Interviewer: An aromatic ring stands out at this site: a phenylalanine right at the target's N-terminus. The target is a bacterial BrnT family toxin: MFYEWDDSKAQVNAIKHGVEFKKIGQFDWDTAVVDLDHRKDFVESRYIAAGYIKDRLHIAVFTIRDENVSLIGLLKANSREIKRYEKKT

The starting binder is a nanobody: QVQLVESGGGLVQAGGTLKLSCAASGSISNVLSMAWYRQAPGKQRELVASIVAGRIIEYADSVKGRFTISKDNAENTLYLRMNSLKPEDTAVYYCKAAATRGDDDYVYWGQGTQVTVSS

A model of the two together, with the target as the first chain:
Amino acid sequence: MFYEWDDSKAQVNAIKHGVEFKKIGQFDWDTAVVDLDHRKDFVESRYIAAGYIKDRLHIAVFTIRDENVSLIGLLKANSREIKRYEKKT
Amino acid sequence: QVQLVESGGGLVQAGGTLKLSCAASGSISNVLSMAWYRQAPGKQRELVASIVAGRIIEYADSVKGRFTISKDNAENTLYLRMNSLKPEDTAVYYCKAAATRGDDDYVYWGQGTQVTVSS
Repeated sequence: MFYEWDDSKAQVNAIKHGVEFKKIGQFDWDTAVVDLDHRKDFVESRYIAAGYIKDRLHIAVFTIRDENVSLIGLLKANSREIKRYEKKT
Repeated sequence: QVQLVESGGGLVQAGGTLKLSCAASGSISNVLSMAWYRQAPGKQRELVASIVAGRIIEYADSVKGRFTISKDNAENTLYLRMNSLKPEDTAVYYCKAAATRGDDDYVYWGQGTQVTVSS
């Protein structure tokens, strides 16, 4: 109920990144680091969150619509993203 | 069982200020959003302000610039500072928390606190 997404985008994401969007339900918001997506000039504001799903840091790209997280992307964090997360925590 | 408890409501004259608080009776893990809602007599409950993902703040247009939502993570307390109050702000104000764990969604509501703004 708190998450929504386009099914076709979820399929593309799973093929490209190997992560199903439904995994967002296990995302740890208590320790997540959230920023505005620095790739400017989006039609609507986008956010990037670094947070754990189980023992692995992930990056979620999303917008907010009526209190819901509208998921755009979900992928495992690379080494630079992990290092950046560790500096902020 | 975790409960949300609002406080800080009351009677205030137009133009006045109130600060609402919402405290949890226990620990709520993996909170995705916290929000203030209000319900005036004969109206539907409406969103006033929210914090999503611990950082993303939204306000209803009718309160933007007058109300400020904030959260004290150490005390796990949500606040709503209401400035320049109008009679139209008269309502019962409710605190909401939404949490996710695995496939389960949890929504918590407080009992509400009355805010009455006299003209």

How do they meet?

Designer: Numbering each chain sequentially, that ring is the target's F2, touched by CDR1 and CDR3. CDR2 covers the target's Y47, F62 and I64, while the binder's Y37 and K96 engage its E67. Every structure and outcome here is a prediction, with no measured affinity behind it.

Interviewer: Can T100N, in CDR3, out-bind the starting design?

Designer: No, it is predicted to tie. Threonine rests on the target's F2 and Y3 and hydrogen-bonds to Y3. Asparagine keeps that bond and reaches the target's I24 and F27 backbone, but leaves F2. The trade seems even, so the start remains the incumbent.

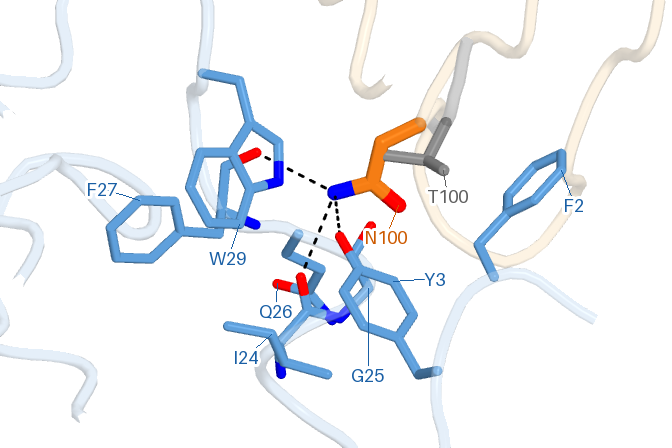
T100N near the target's F2, Y3, I24 and F27, with the old side chain gray, the new one orange and target residues blue. The close-ups each come from a single predicted structure, whose polar contacts are dashed; only those that persist from model to model count as bonds in the text.

Interviewer: Judge G102S, in the same loop: does predicted binding drop?

Designer: No, it holds steady. Glycine makes a backbone hydrogen bond with the target's G25, while serine has no lasting contact. That bond looks dispensable, but there is no gain to keep.

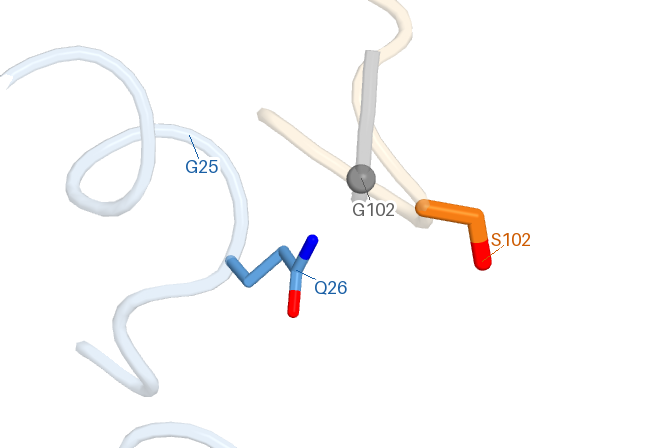
G102S beside the target's G25 and Q26.

Interviewer: Does L32T+Y106D hurt predicted binding?

Designer: Yes, badly, and the binder can't be placed reliably. CDR1's L32 nestles among the target's F2, Y3, W29 and V69, whereas CDR3's Y106 only grazes F2. A smaller, polar threonine probably suits that oily patch poorly, though the aspartate could also be responsible.

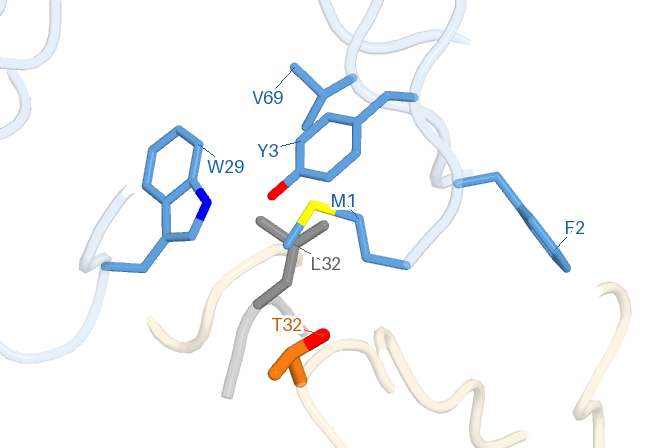
L32T with the target's F2, Y3, W29 and V69.

Interviewer: Can S50R+A98D+G102S beat the incumbent?

Designer: No, the predictions are level. In CDR2, arginine turns a faint contact with the target's E67 into a salt bridge. In CDR3, D98 bonds to the target's M1 backbone where alanine touched F2, and S102 gives up the G25 bond. The binder's L32 and T100 also leave F2, perhaps offsetting the gains. The incumbent stays.

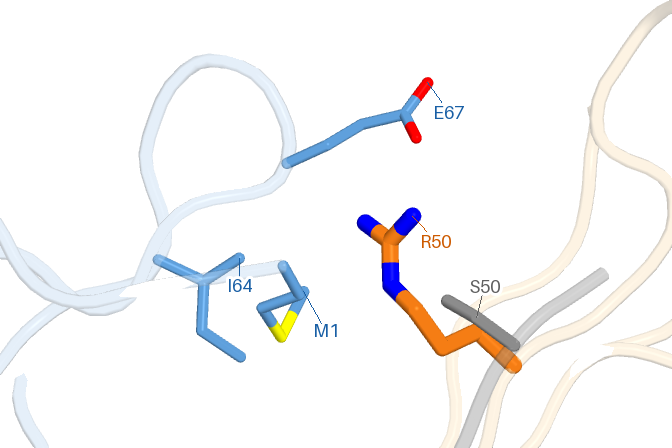
S50R near the target's M1, I64 and E67.

Interviewer: Take I56T, in CDR2: does modelled binding fall?

Designer: Yes, steeply. Isoleucine lies against the target's Y47, F62 and I64. Threonine retains I64 and hydrogen-bonds to Y47, but stops packing against either ring. A hydrogen bond is apparently poor compensation for hydrophobic coverage here.

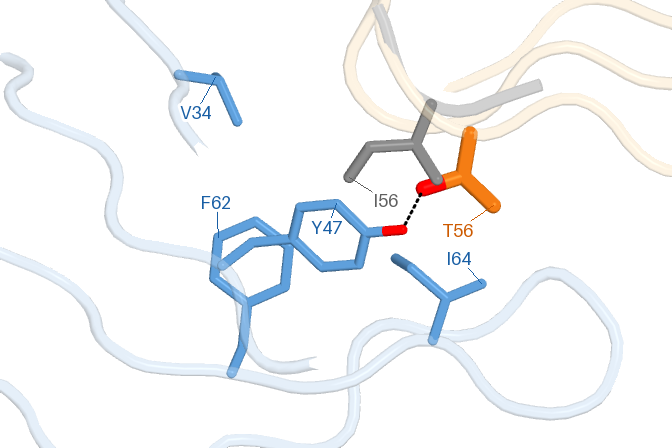
I56T among the target's Y47, F62 and I64.

Interviewer: Does R55Y+A99P+Y106F harm the binder?

Designer: Yes, predicted binding is far weaker, with no dependable docking. CDR2's R55 leans on the target's V34 and bonds to its backbone, while CDR3's A99 and Y106 merely brush F2. Tyrosine may disrupt the first interaction, or proline may distort CDR3, but this trial can't separate the swaps.

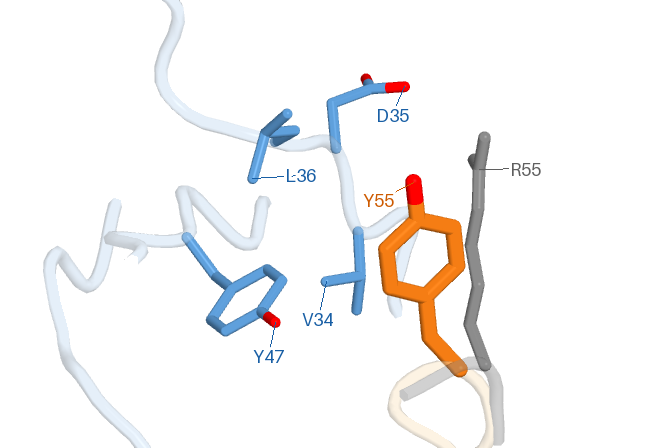
R55Y near the target's V34, D35 and L36.

Interviewer: Can A53L+D105K outdo the incumbent?

Designer: No, it falls short in the prediction. Leucine in CDR2 adds the target's F2 to alanine's contact with W29. In CDR3, aspartate touched F2, but lysine only skims the target's N68. Meanwhile, the binder's N30 loses its bonds to the target's F27 and W29 backbone. The bulkier leucine may crowd CDR1, though neither swap is isolated.

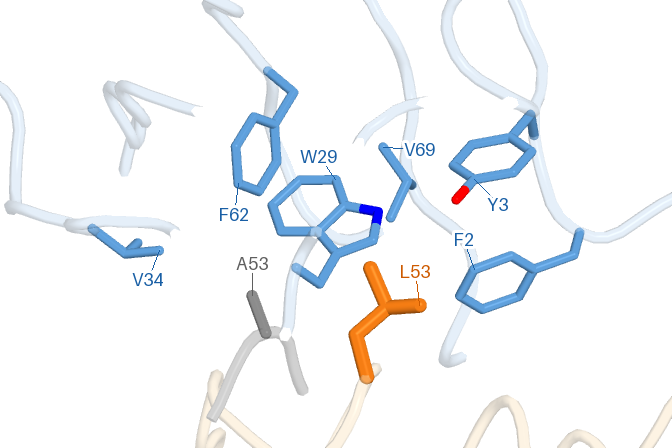
A53L with the target's F2, W29 and V34.

Interviewer: Judge V52I+A98I+D105K: does binding drop?

Designer: No, it is predicted to climb, making this the new incumbent. The pose shifts. In CDR2, V52 touched the target's I64 and E67, and the longer I52 covers I64 and Y47. I98 trades the target's F2 for E67, while K105 stays on F2 and hydrogen-bonds to N68. CDR2 gains contact around the target's V33 and V34, though the binder's L32 lets go of Y3 and V69. Larger hydrophobic side chains plausibly fit this pose, but the credit belongs to the set.

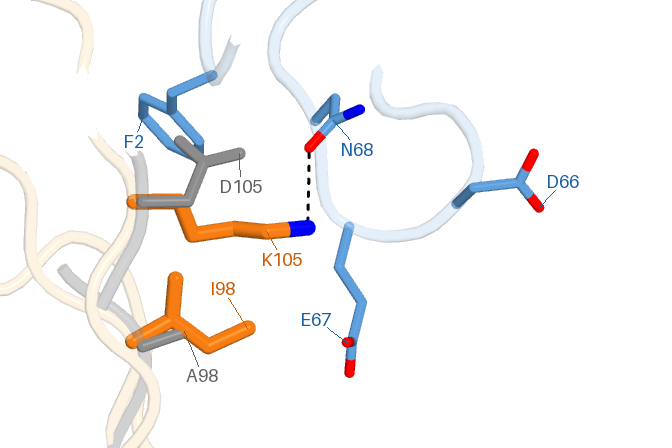
D105K and A98I near the target's F2, E67 and N68, with the old binder laid onto the new pose.

Interviewer: Does A53G hurt that design?

Designer: No, it helps predicted binding and is carried forward. Alanine sat against the target's V34, which glycine scarcely reaches. However, the binder's R55 regains its bond to the V34 backbone, and I56 meets the target's L36. Removing a methyl group may let CDR2 settle closer.

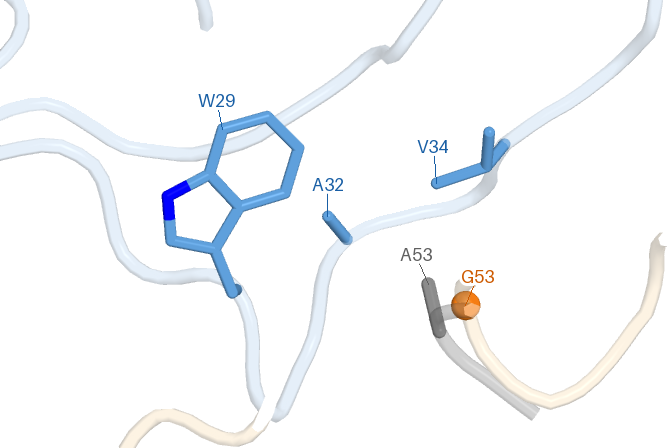
A53G near the target's W29, A32 and V34.

Interviewer: Can M34E, in CDR1, out-bind this incumbent?

Designer: No, it is a computed tie, so methionine stays. Neither side chain holds a contact with the target. New hydrogen bonds link the binder's N30 to the target's D30 backbone and the binder's E58 to the target's Y47, without evident benefit.

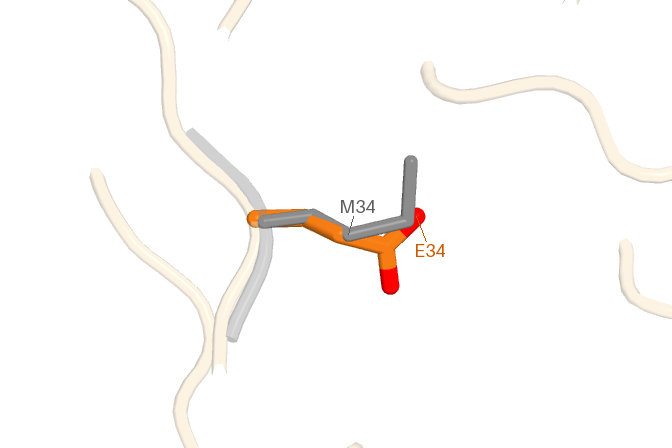
M34E, with no target residue close enough to draw.

Interviewer: Consider E58T+K105I: does predicted binding decline?

Designer: Yes, sharply, and the binder's placement becomes uncertain. CDR2's E58 only glances off the target's S45 and Y47, whereas K105 touches F2 and bonds to N68. An isoleucine side chain can't donate that bond, which is one possible cause, but E58T may contribute.

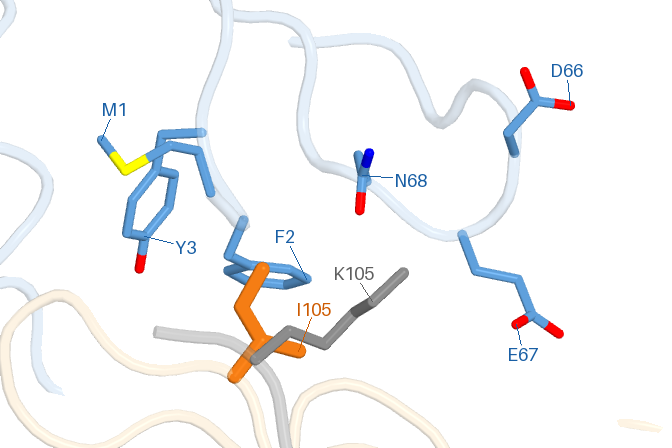
K105I near the target's F2 and N68, with the variant laid onto the earlier design's pose.

Interviewer: Does V31A, in CDR1, hurt binding?

Designer: Yes, the predicted loss is large, and no trustworthy pose emerges. V31 bonds to the target's D30 through its backbone, which alanine could also do, so the contacts don't explain this. Valine may support the loop's shape.

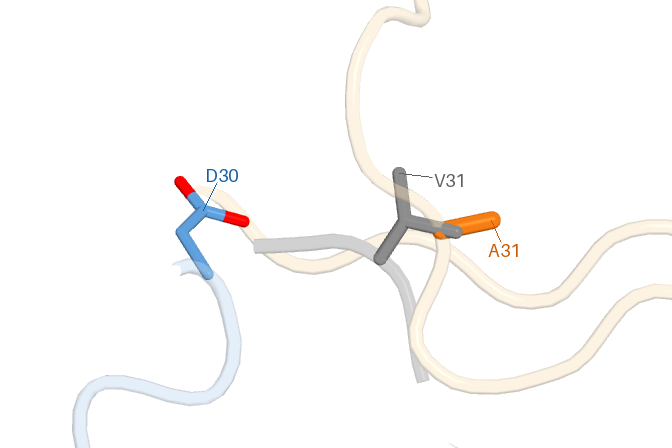
V31A beside the target's D30.

Interviewer: Can S33T+M34E surpass the incumbent?

Designer: Yes, it is predicted to, and both swaps are kept. Neither CDR1 position steadily touches the target, before or after. The binder's N30 exchanges the target's F27 backbone for that of D30, and V31 loses its bond. Since M34E alone ties, threonine seems to matter, by itself or with the glutamate, perhaps by shaping the loop.

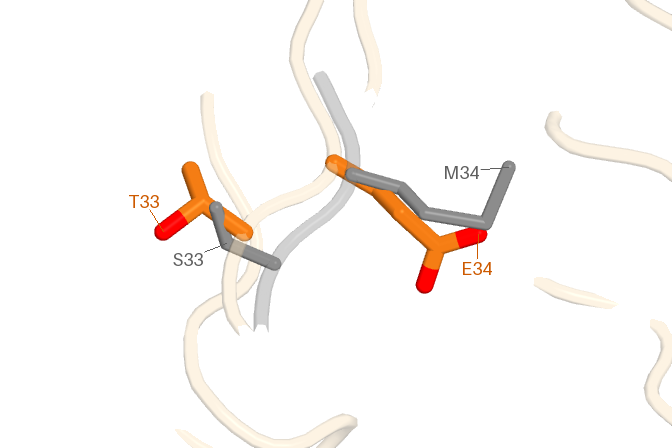
S33T and M34E, with no target residue near enough to draw.

Interviewer: Judge L32E+G53D: does modelled binding drop?

Designer: Yes, it plunges, leaving no convincing pose. L32 lay on the target's F2 and W29, and G53 sat just off V34. Burying a carboxylate beside such nonpolar groups is generally costly, so either swap could be the cause.

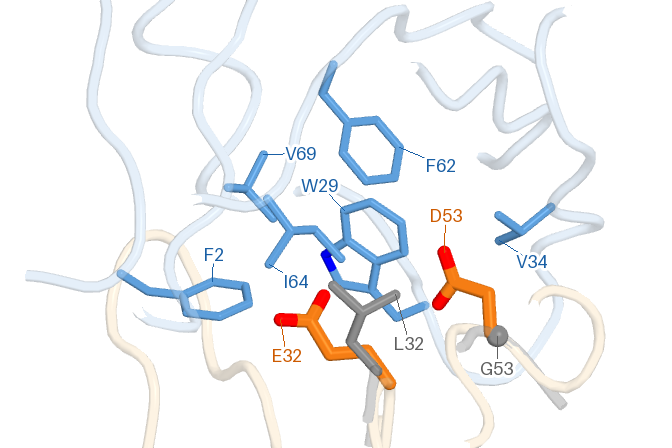
L32E and G53D near the target's F2, W29 and V34, with the variant laid onto the earlier design's pose.

Interviewer: Does S29A+T100E+D103L weaken the binder?

Designer: Yes, greatly, by the prediction. CDR1's position 29 stays marginal to the target's D30. In CDR3, E100 keeps threonine's contact with the target's F2, adds Y3 and W29, and hydrogen-bonds to Y3. L103 retains aspartate's backbone bond with F2 but moves from the target's M1 to Y3 and G25. These contacts don't account for the loss, although a charge among aromatic rings may be unfavorable.

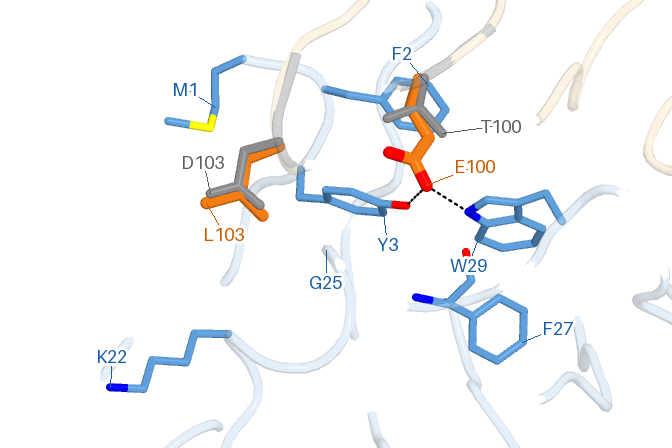
D103L and T100E near the target's M1, F2, Y3 and W29.

Interviewer: Can N30F+G102D bind better than the incumbent?

Designer: No, it is predicted to fall far short. N30's side chain bonds to the target's backbone at W29 and D30, which phenylalanine can't do; it rests on the target's D28 and D30 instead. D102 makes a backbone bond with the target's G25, which glycine only grazed, but the binder's Y37 loses its bond to E67. Replacing a polar anchor with a ring beside acidic residues is a plausible cause, though not an isolated one.

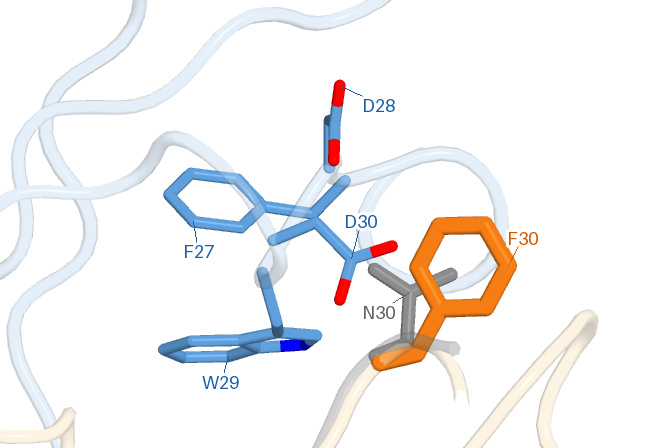
N30F with the target's D28, W29 and D30.

Interviewer: Take D103S: does predicted binding slip?

Designer: No, it holds steady, and the incumbent stands. Like aspartate, serine touches the target's M1 and pairs with the F2 backbone. That bond runs between main chains, so the charge appears unnecessary.

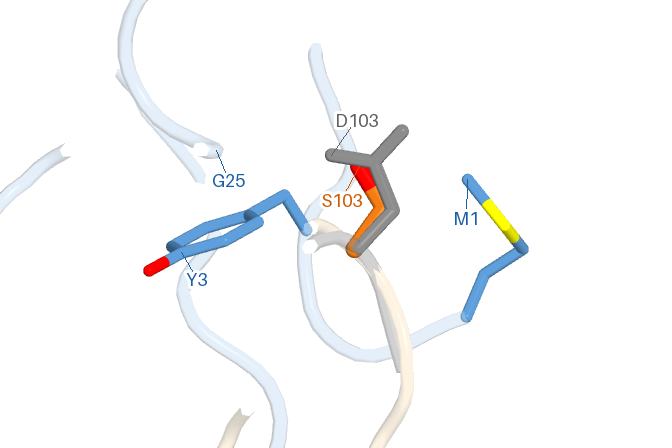
D103S near the target's M1, Y3 and G25.

Interviewer: Which design comes out best overall?

Designer: The one carrying S33T+M34E+V52I+A53G+A98I+D105K. It is predicted to bind far better than the start, with a confidently modelled interface. Its sequence is: QVQLVESGGGLVQAGGTLKLSCAASGSISNVLTEAWYRQAPGKQRELVASIIGGRIIEYADSVKGRFTISKDNAENTLYLRMNSLKPEDTAVYYCKAIATRGDDKYVYWGQGTQVTVSS

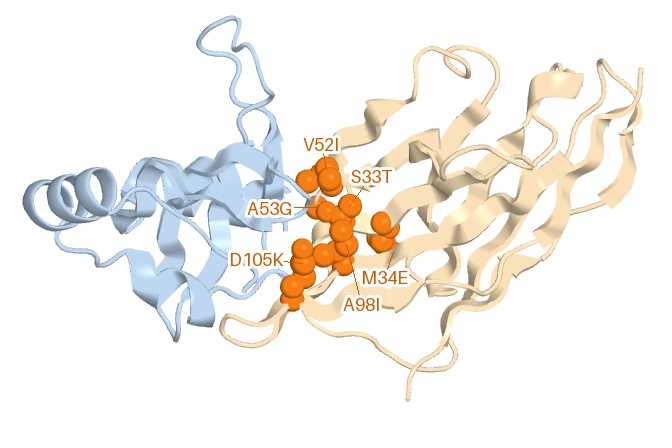
The final complex, with the target pale blue, the binder pale orange and side chains that differ from the start as orange spheres.

Interviewer: So what does this target want from a binder?

Designer: The predictions favor hydrophobic cover in two places: the binder's L32 on the target's F2 and W29, and its I52 and I56 around the target's Y47, I64 and L36. Beside those isoleucines, glycine does better than alanine at position 53.

Polar partners surround that core. The binder's N30 bonds to the target's backbone at W29 and D30. Its R55 bonds to the V34 backbone and forms a salt bridge with D35, despite the like charge of the target's K88 nearby. The target's E67 takes a salt bridge from K96 and a hydrogen bond from framework Y37, with I98 alongside. In CDR3, K105 reaches the target's N68, and aspartate or serine at 103 pairs with the F2 backbone. The predictions also favor V31 and the T33 and E34 pair, probably for CDR1's shape.

They disfavor threonine at binder position 56 and alanine at 31. Less certainly, since those swaps come in groups, they argue against polar residues at 32, bulk or charge at 53, and giving up the hydrogen-bonding side chains at 30, 55 and 105. Extra contacts alone don't promise better predicted binding.